Student: What chemical problem does this site pose?

Tutor: The target, a HicB family antitoxin from a type II toxin-antitoxin system of Pleurocapsales, presents a helix rich in glutamates beside a hydrophobic patch and a β-strand. A binder must accommodate charge, nonpolar surface and backbone close together. All structures and binding changes here are computed, not measured.

Student: The target sequence is: MDSLKYKIVIQWSNEDNCFLVSLPDFADEQQWVTHGETYQEALENAIEVMDILVEIYQEKGKALPVANTLYNSVA

The starting antibody Fv, numbered sequentially along each chain, is: VH: QVQLVQSGAEVKKPGASVKVSCRASGYNFKGYYIHWVRQAPGQGLEWMGWSDLSSGTTNYTQKFQGRVTLTTDTSINTAYMELSRLRPDDTAVYYCARSLKLLGAEGRLDPWGQGTLVTVSS VL: QSVLTQPPSASGSPGQSVTISCTGTSNDVERYDYVSWYQHHPGKAPKLMIYEVSVRPSGVPDRFSGSKSGNTASLTVSGLQAEDEADYYCNSWNRRFTWVFGGGTKLTVL

The two are predicted to dock like this:
């Protein structure tokens, strides 16, 4: 029903000469899950990878991560 | 079932171009790359490049930049590889193969097309 | 660009085990689990045998196994059968989002 609301982190890598993408709410996945040469490409790839991961988790019967939204944290 | 079906064998003269098609069926293109790999007679597998069928983005090895063009037609789920200024040493079987866009899986190529023999001779 | 080094040939008798190596670097094979192995019979498309170093896809016999140690990945074929005679290629991620195959190993079943 609702859109996916997972965090997407896009960070420049001098070593790879591109942007790398992390999906921090997917704790079982590697730190960097995809990439892009522009912010727009990296974001589009992030969304496509997120959709694939959801499909894989559903196929395996694995629980989806809970989205960690901006106001969840209490010290 | 996911299948990749390639166009038929081609015979070309040096200096011409060839365009090999790779039609996909049985899956959603989002989140996948199509790779192109060739094998010249007596040689090993050589990775050429990939294309993103959903965005049209491509990447090639330096060896093929300037001679290879990867395009897509999403209306018929088809990727194309065009190689220009053909030389006799471009004679090879050309394969397409699919991977996920997920970083650790981009080299996991499955399925493969059946291969397309391109012969370059006078 | 990274180079994956494989022996050009390997051999064994039926029923024996053979191990094929694929040597990369600390920045590819050692650091990441992105090594795959392909079996290639002449006239057919390559077939994925192992991915993520050691994972067998459905339909691949369990006599095929993969491992790595340091910057070397290995494909082991146990219980050799005549149909295992083929060329075997590893591949790995290259840092510029390209991929590289090893030079290939021709496996002969004696």
């Amino acid at each position: 029903m609702d859109s996916l609301k997972y965090k997407i982190v896009i960070q420049w890598s001098n070593e790879d000469n591109c942007f790398l993408v992390s999906l921090p709410d997917f704790a079982d996945e590697q730190q960097w899950v995809t990439h892009g040469e522009t912010y727009q490409e990296a974001l589009e790839n992030a969304i496509e990878v997120m959709d694939i991961l959801v499909e894989i988790y559903q196929e395996k019967g694995k629980a989806l991560p809970v989205a960690n939204t901006l106001y969840n944290s209490v010290a | 079932q996911v299948q990749l079906v390639q166009s038929g064998a081609e015979v070309k003269k040096p200096g011409a171009s060839v365009k090999v098609s790779c039609r996909a069926s049985g899956y959603n293109f989002k989140g996948y790359y199509i790779h192109w790999v060739r094998q010249a007679p007596g040689q090993g597998l050589e990775w050429m490049g990939w294309s993103d069928l959903s965005s049209g983005t491509t990447n090639y090895t330096q060896k093929f930049q300037g001679r290879v063009t990867l395009t897509t037609d999403t209306s018929i789920n088809t990727a194309y590889m065009e190689l220009s200024r053909l030389r006799p040493d471009d004679t090879a079987v050309y394969y397409c193969a699919r991977s996920l866009k997920l970083l650790g899986a981009e080299g996991r190529l499955d399925p493969w097309g059946q291969g397309t023999l391109v012969t370059v001779s006078s | 660009q990274s180079v994956l080094t494989q022996p050009p040939s390997a051999s064994g008798s039926p029923g024996q085990s053979v191990t094929i190596s694929c040597t990369g670097t600390s920045n590819d094979v050692e650091r990441y689990d992105y090594v795959s192995w392909y079996q290639h019979h002449p006239g057919k498309a390559p077939k994925l045998m192992i991915y993520e170093v050691s994972v067998r896809p459905s339909g691949v016999p369990d006599r095929f196994s993969g491992s790595k140690s340091g910057n070397t990945a290995s494909l082991t074929v146990s219980g050799l059968q005549a149909e295992d005679e083929a060329d075997y290629y590893c591949n790995s991620w290259n840092r510029r989002f390209t991929w590289v195959f090893g030079g290939g190993t021709k496996l002969t079943v004696l």

In the starting design, VH Tyr33 grazes target His35 and Asn45, and VH Asp52 sits near target Glu48. Does VH Tyr33Phe/Asp52Tyr confer improved recognition?

Tutor: No, predicted recognition worsens, and the model cannot settle on a pose. Either the lost hydroxyl at 33 or the added bulk at 52 could be responsible. The starting design remains the incumbent.

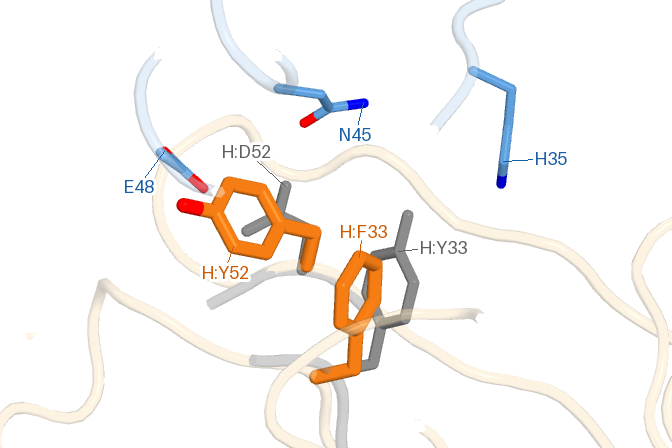
VH Tyr33Phe/Asp52Tyr is laid onto the earlier pose, with old side chains gray, new ones orange, and target His35, Asn45 and Glu48 blue. Each close-up shows one of several predicted models, with close polar atoms joined by dashes; the text counts only contacts that most of the models share.

Student: The backbone of VH Gly31, in CDR-H1, hydrogen-bonds to target Glu48. Claim: VH Gly31Ala binds better than the incumbent. Agree or disagree?

Tutor: Disagree; it is predicted to be about equal, so Gly31 stays. The pose shifts and alanine meets target Ile52. Hydrogen bonds from VH Gly31, Ser54 and Lys101 disappear while VL gains others, apparently an even trade.

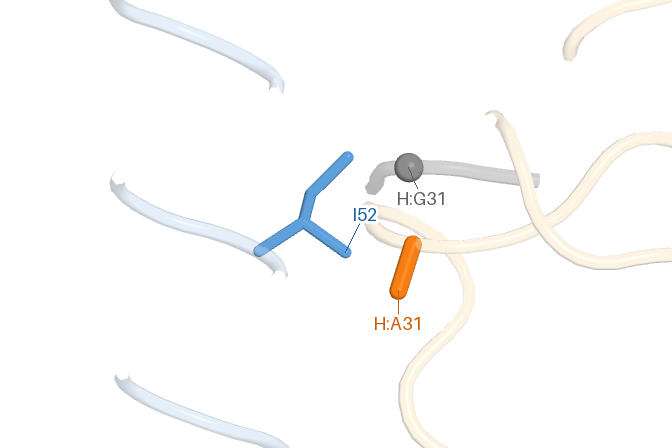
VH Gly31Ala is shown by target Ile52, with the old binder laid onto the new pose.

Student: VH Asp52, in CDR-H2, holds its negative charge near target Glu48. Is VH Asp52Asn an upgrade?

Tutor: Yes, a predicted upgrade, and the new incumbent. Asn52 hydrogen-bonds to target Glu41 and Asn45, and VH Ser55 also reaches Glu41. The amide probably helps by removing repulsion and supplying a donor without adding bulk.

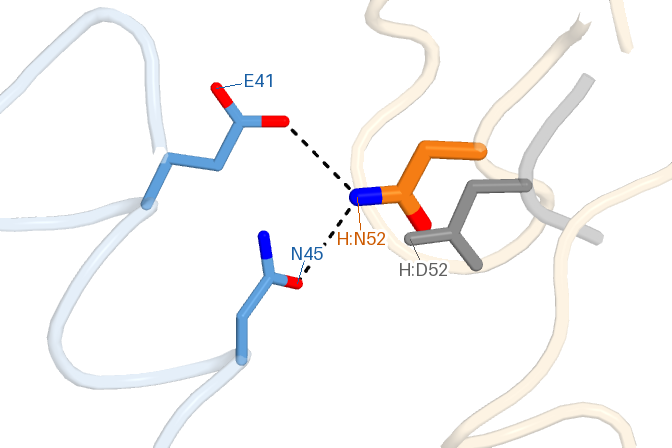
VH Asp52Asn is shown with target Glu41 and Asn45.

Student: VH Tyr32 rests against target Ile52, while VH Thr57 contacts and hydrogen-bonds to target Glu41. Does VH Tyr32Phe/Thr57Lys tend to improve or spoil binding?

Tutor: It is predicted to spoil it badly, leaving no reliable pose, and is dropped. Lysine's charge suits glutamate, but its length may not suit threonine's place. The missing tyrosine hydroxyl could also matter.

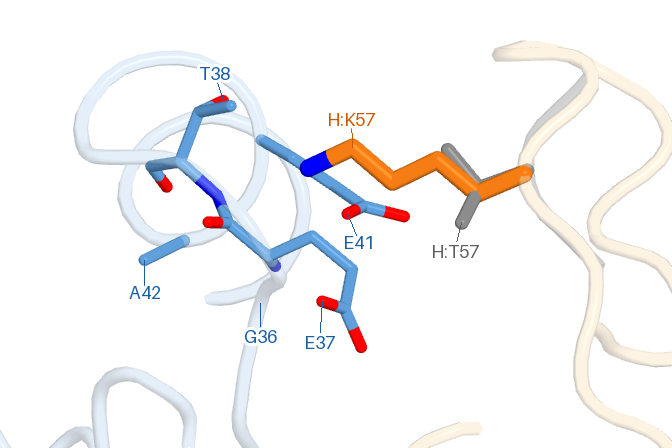
VH Thr57Lys is laid onto the earlier pose, near target Glu37, Thr38 and Glu41.

Student: VH Ser54 hydrogen-bonds to target Glu48. Does VH Ser54Thr improve recognition?

Tutor: No; modelled recognition is essentially unaffected, and serine stays. Threonine keeps the hydroxyl and the bond, and its methyl seems to add little.

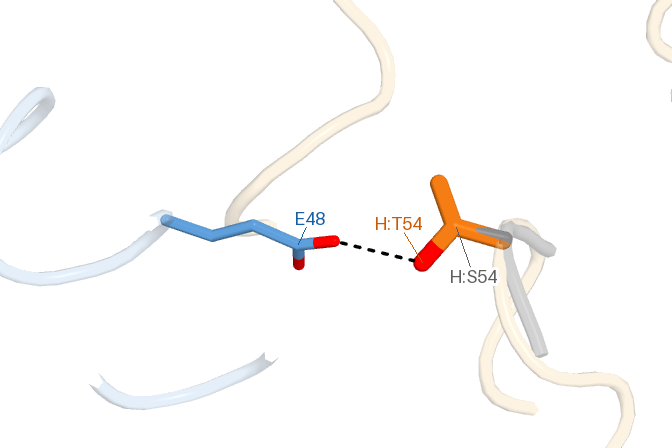
VH Ser54Thr is shown with target Glu48.

Student: Return to VH Gly31 and its backbone bond to target Glu48. I claim VH Gly31Thr binds better.

Tutor: I disagree; it is predicted to bind worse, so glycine stays. Like alanine, threonine meets target Ile52 and gives up the backbone bond. Here VH Asn52 also loses both hydrogen bonds. A side chain at 31 seems to displace the binder, at a cost that new packing at best offsets.

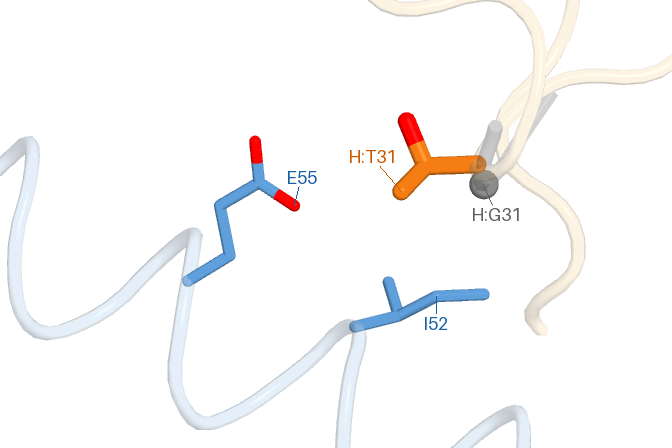
VH Gly31Thr is shown by target Ile52 and Glu55, with the old binder laid onto the new pose.

Student: VH Tyr33 only brushes target Thr34, His35 and Asn45. Is VH Tyr33Gln an upgrade?

Tutor: No, a large predicted downgrade, with no dependable pose, so tyrosine stays. Such light contacts don't explain the loss; perhaps the ring supports the neighboring loops.

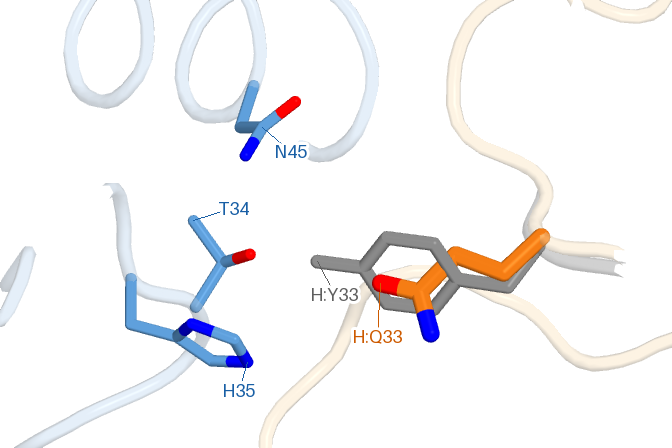
VH Tyr33Gln is laid onto the earlier pose, near target Thr34, His35 and Asn45.

Student: VH Lys101, in CDR-H3, forms a salt bridge with target Glu48, lies against and hydrogen-bonds to Asn45, and makes a backbone hydrogen bond with Thr34. Does VH Lys101Phe help or spoil binding?

Tutor: It spoils predicted binding severely, and no convincing pose emerges. Phenylalanine can supply neither the charge nor the side-chain hydrogen bond, which likely explains the loss. Lysine stays.

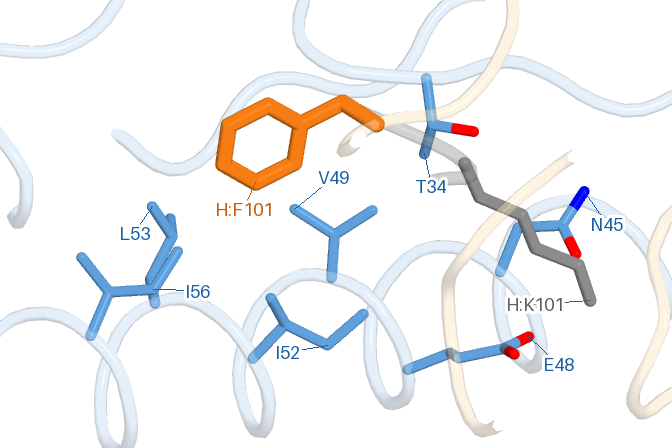
VH Lys101Phe is shown with target residues including Thr34, Asn45 and Glu48.

Student: VH Ser54 bonds to target Glu48, and VL Tyr34 to target Gln30. Does VH Ser54Leu/VL Tyr34Asp improve recognition?

Tutor: No, predicted recognition worsens sharply, the pose is uncertain, and neither is kept. Leucine cannot bond to the glutamate, while aspartate is short and brings negative charge to an acidic target. Either could be the cause.

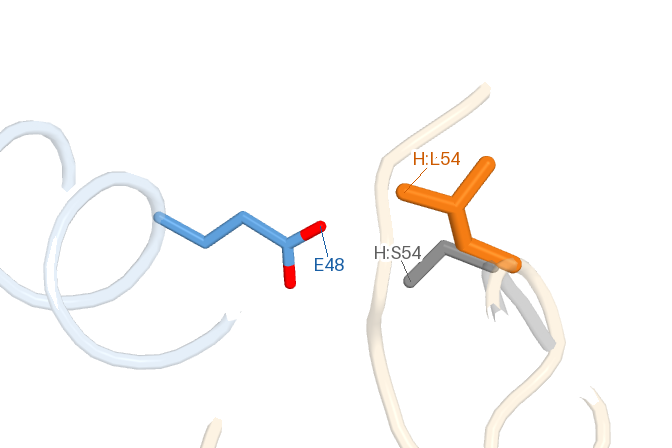
VH Ser54Leu is laid onto the earlier pose, near target Glu48.

Student: VH Lys30 lies against target Glu48. Claim: VH Lys30Thr is the better binder.

Tutor: Disagree; the model has it binding worse, so lysine stays. Threonine still touches Glu48, so contacts don't explain it. Lysine may offer general attraction to the acidic surface, even without a salt bridge.

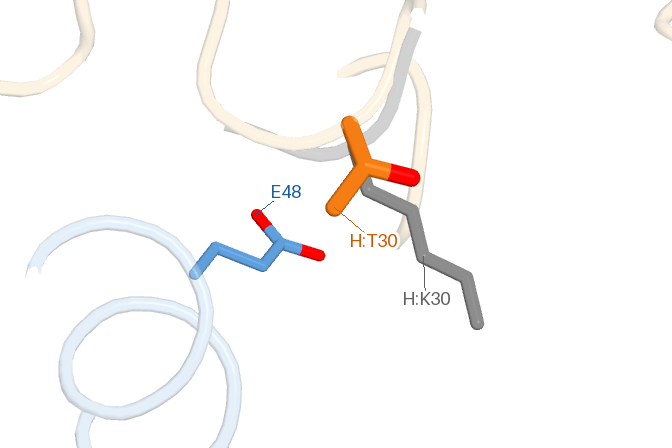
VH Lys30Thr is shown with target Glu48.

Student: VH Leu103, in CDR-H3, lies along target Trp32 through His35, pairing backbones with Val33. Is VH Leu103Ile an upgrade?

Tutor: Yes, a predicted upgrade that becomes the incumbent. Isoleucine keeps those contacts and adds a backbone hydrogen bond with target Gln30, while VH Tyr33 now bonds to His35. Beta-branched residues favor extended backbones, which may steady this strand-like pairing.

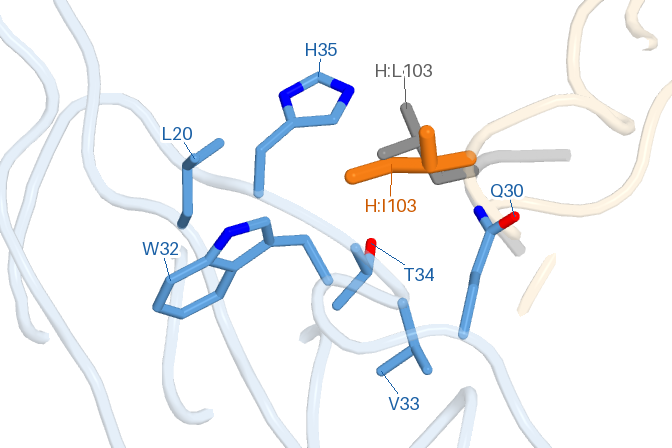
VH Leu103Ile is shown with target Leu20, Gln30 and Trp32 through His35.

Student: VH Thr57 contacts and bonds to target Glu41, VH Glu106 bonds to His35, and VL Arg31 forms a salt bridge with Glu15. Does VH Thr57Arg/VH Glu106Arg/VL Arg31Asp improve or spoil binding?

Tutor: It is expected to spoil it, and none is kept. Arg57 forms a salt bridge with Glu41, but VH Asn52 and Ser55 lose their bonds there. Arg106 pairs with target Glu29 yet approaches target Lys60, and Asp31 makes no stable contact. The new salt bridges apparently don't repay the disruption, though blame cannot be apportioned.

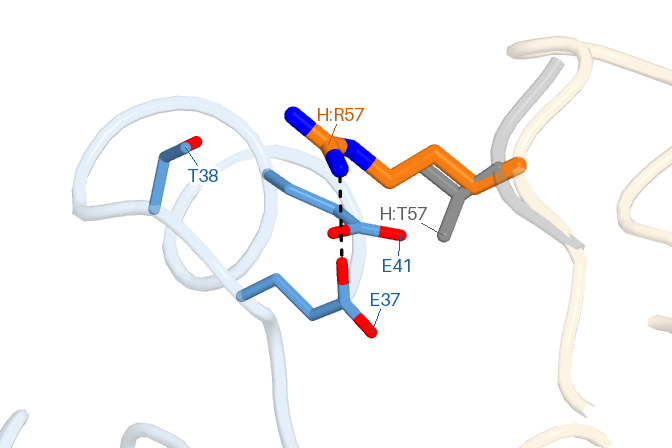
VH Thr57Arg is shown with target Glu37, Thr38 and Glu41.

Student: With Ile103 in place, VH Lys30 still lies against target Glu48. Does VH Lys30Thr improve recognition in this setting?

Tutor: No, predicted recognition again worsens, and lysine stays. Threonine retains the Glu48 contact, though VH Tyr32 leaves target Ile52. The repeated loss fits a role for lysine's charge.

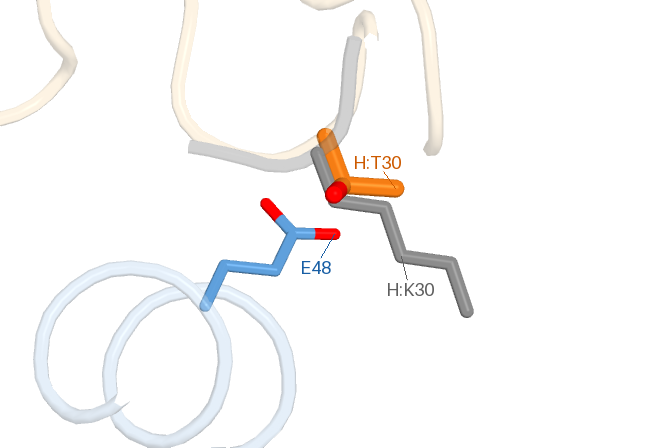
VH Lys30Thr is shown beside target Glu48.

Student: VH Glu106 hydrogen-bonds to target His35, and VL Trp99, in CDR-L3, has no stable target contact. Claim: VH Glu106Gln/VL Trp99Ile binds better.

Tutor: Agree, it is predicted to bind better, and both carry forward. Gln106 keeps the bond, and Ile99 also makes no lasting contact. VL Arg95 gains a salt bridge with target Asp16, while VL Arg31 loses its bridge with Glu15. Shedding negative charge plausibly helps, but neither substitution is tested alone.

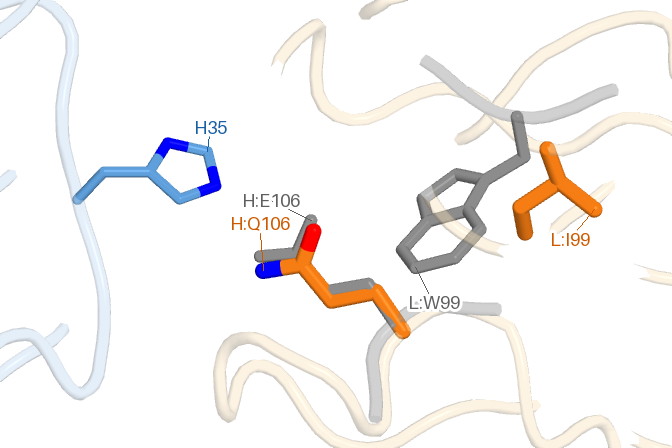
VH Glu106Gln/VL Trp99Ile is shown with target His35.

Student: VH Leu102 nestles against target Val49 and Leu53, whereas VH Ile34 and VL Pro57 make no regular target contact. Is VH Ile34Leu/VH Leu102Phe/VL Pro57Ala an upgrade?

Tutor: Yes, a predicted upgrade, and all three enter the incumbent. Phe102 touches target Ile52 as well as Val49 and Leu53, although VH Gln106 loses its His35 bond. The ring may fill the hydrophobic patch better, but Leu34 and Ala57, still without stable contacts, could contribute indirectly.

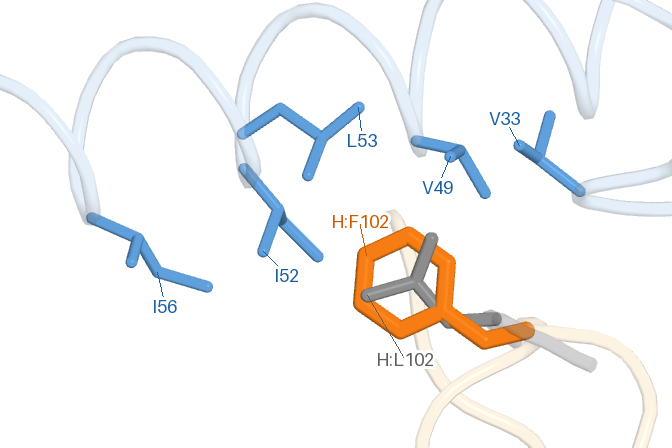
VH Leu102Phe is shown with target Val33, Val49, Ile52, Leu53 and Ile56.

Student: VH Ser54 still bonds to target Glu48. Does VH Ser54Asn tend to improve or spoil binding?

Tutor: It seems to do neither in the model, so serine stays. Asparagine keeps the bond, as threonine does, suggesting that several small donors serve equally well.

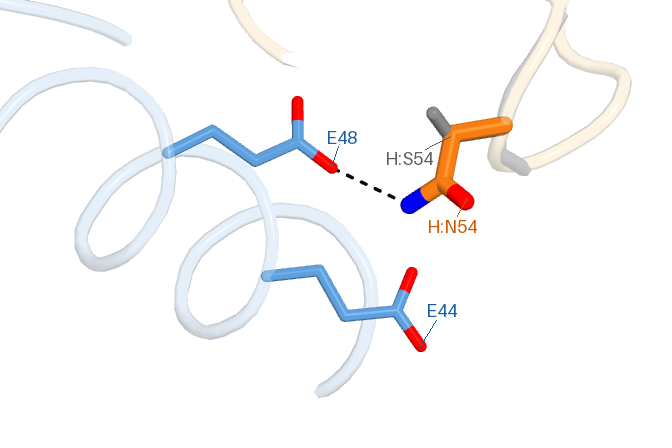
VH Ser54Asn is shown with target Glu44 and Glu48.

Student: Which design is best overall?

Tutor: The one carrying VH Ile34Leu/Asp52Asn/Leu102Phe/Leu103Ile/Glu106Gln and VL Pro57Ala/Trp99Ile. It is predicted to bind far better than the start, with a confidently modelled interface.

Its sequence is: VH: QVQLVQSGAEVKKPGASVKVSCRASGYNFKGYYLHWVRQAPGQGLEWMGWSNLSSGTTNYTQKFQGRVTLTTDTSINTAYMELSRLRPDDTAVYYCARSLKFIGAQGRLDPWGQGTLVTVSS VL: QSVLTQPPSASGSPGQSVTISCTGTSNDVERYDYVSWYQHHPGKAPKLMIYEVSVRASGVPDRFSGSKSGNTASLTVSGLQAEDEADYYCNSWNRRFTIVFGGGTKLTVL

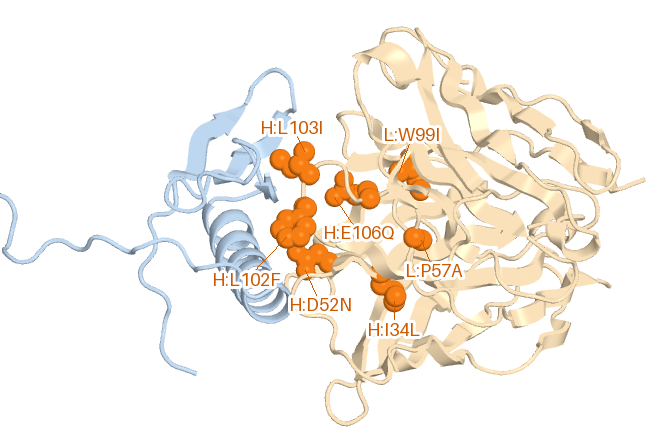
The final complex is shown with the target pale blue, the binder pale orange, and side chains that differ from the start as orange spheres.

Student: What does this target want from a binder?

Tutor: The predictions favor a CDR-H3 that serves all three surfaces: lysine at VH 101 for target Glu48 and Asn45, a large hydrophobe at 102 for Val49, Ile52 and Leu53, and isoleucine at 103 along the strand at Val33.

They favor compact, neutral donors at VH 52, 54, 55 and 57 facing target Glu41, Asn45 and Glu48, with VH Lys30, Gly31 and Tyr33 retained. In the final model, VL Arg31 and Arg95 meet the acidic loop at target Glu15 and Asp16, VL Tyr34 bonds to Gln30, and VL Phe97 covers Cys18 and His35.

They disfavor an acid at VH 52, threonine at 30 or 31, glutamine at 33 and phenylalanine at 101. Long cations at VH 57 also look unpromising, though they appear only alongside other substitutions. Even on this acidic target, a new salt bridge may not repay the hydrogen bonds it displaces.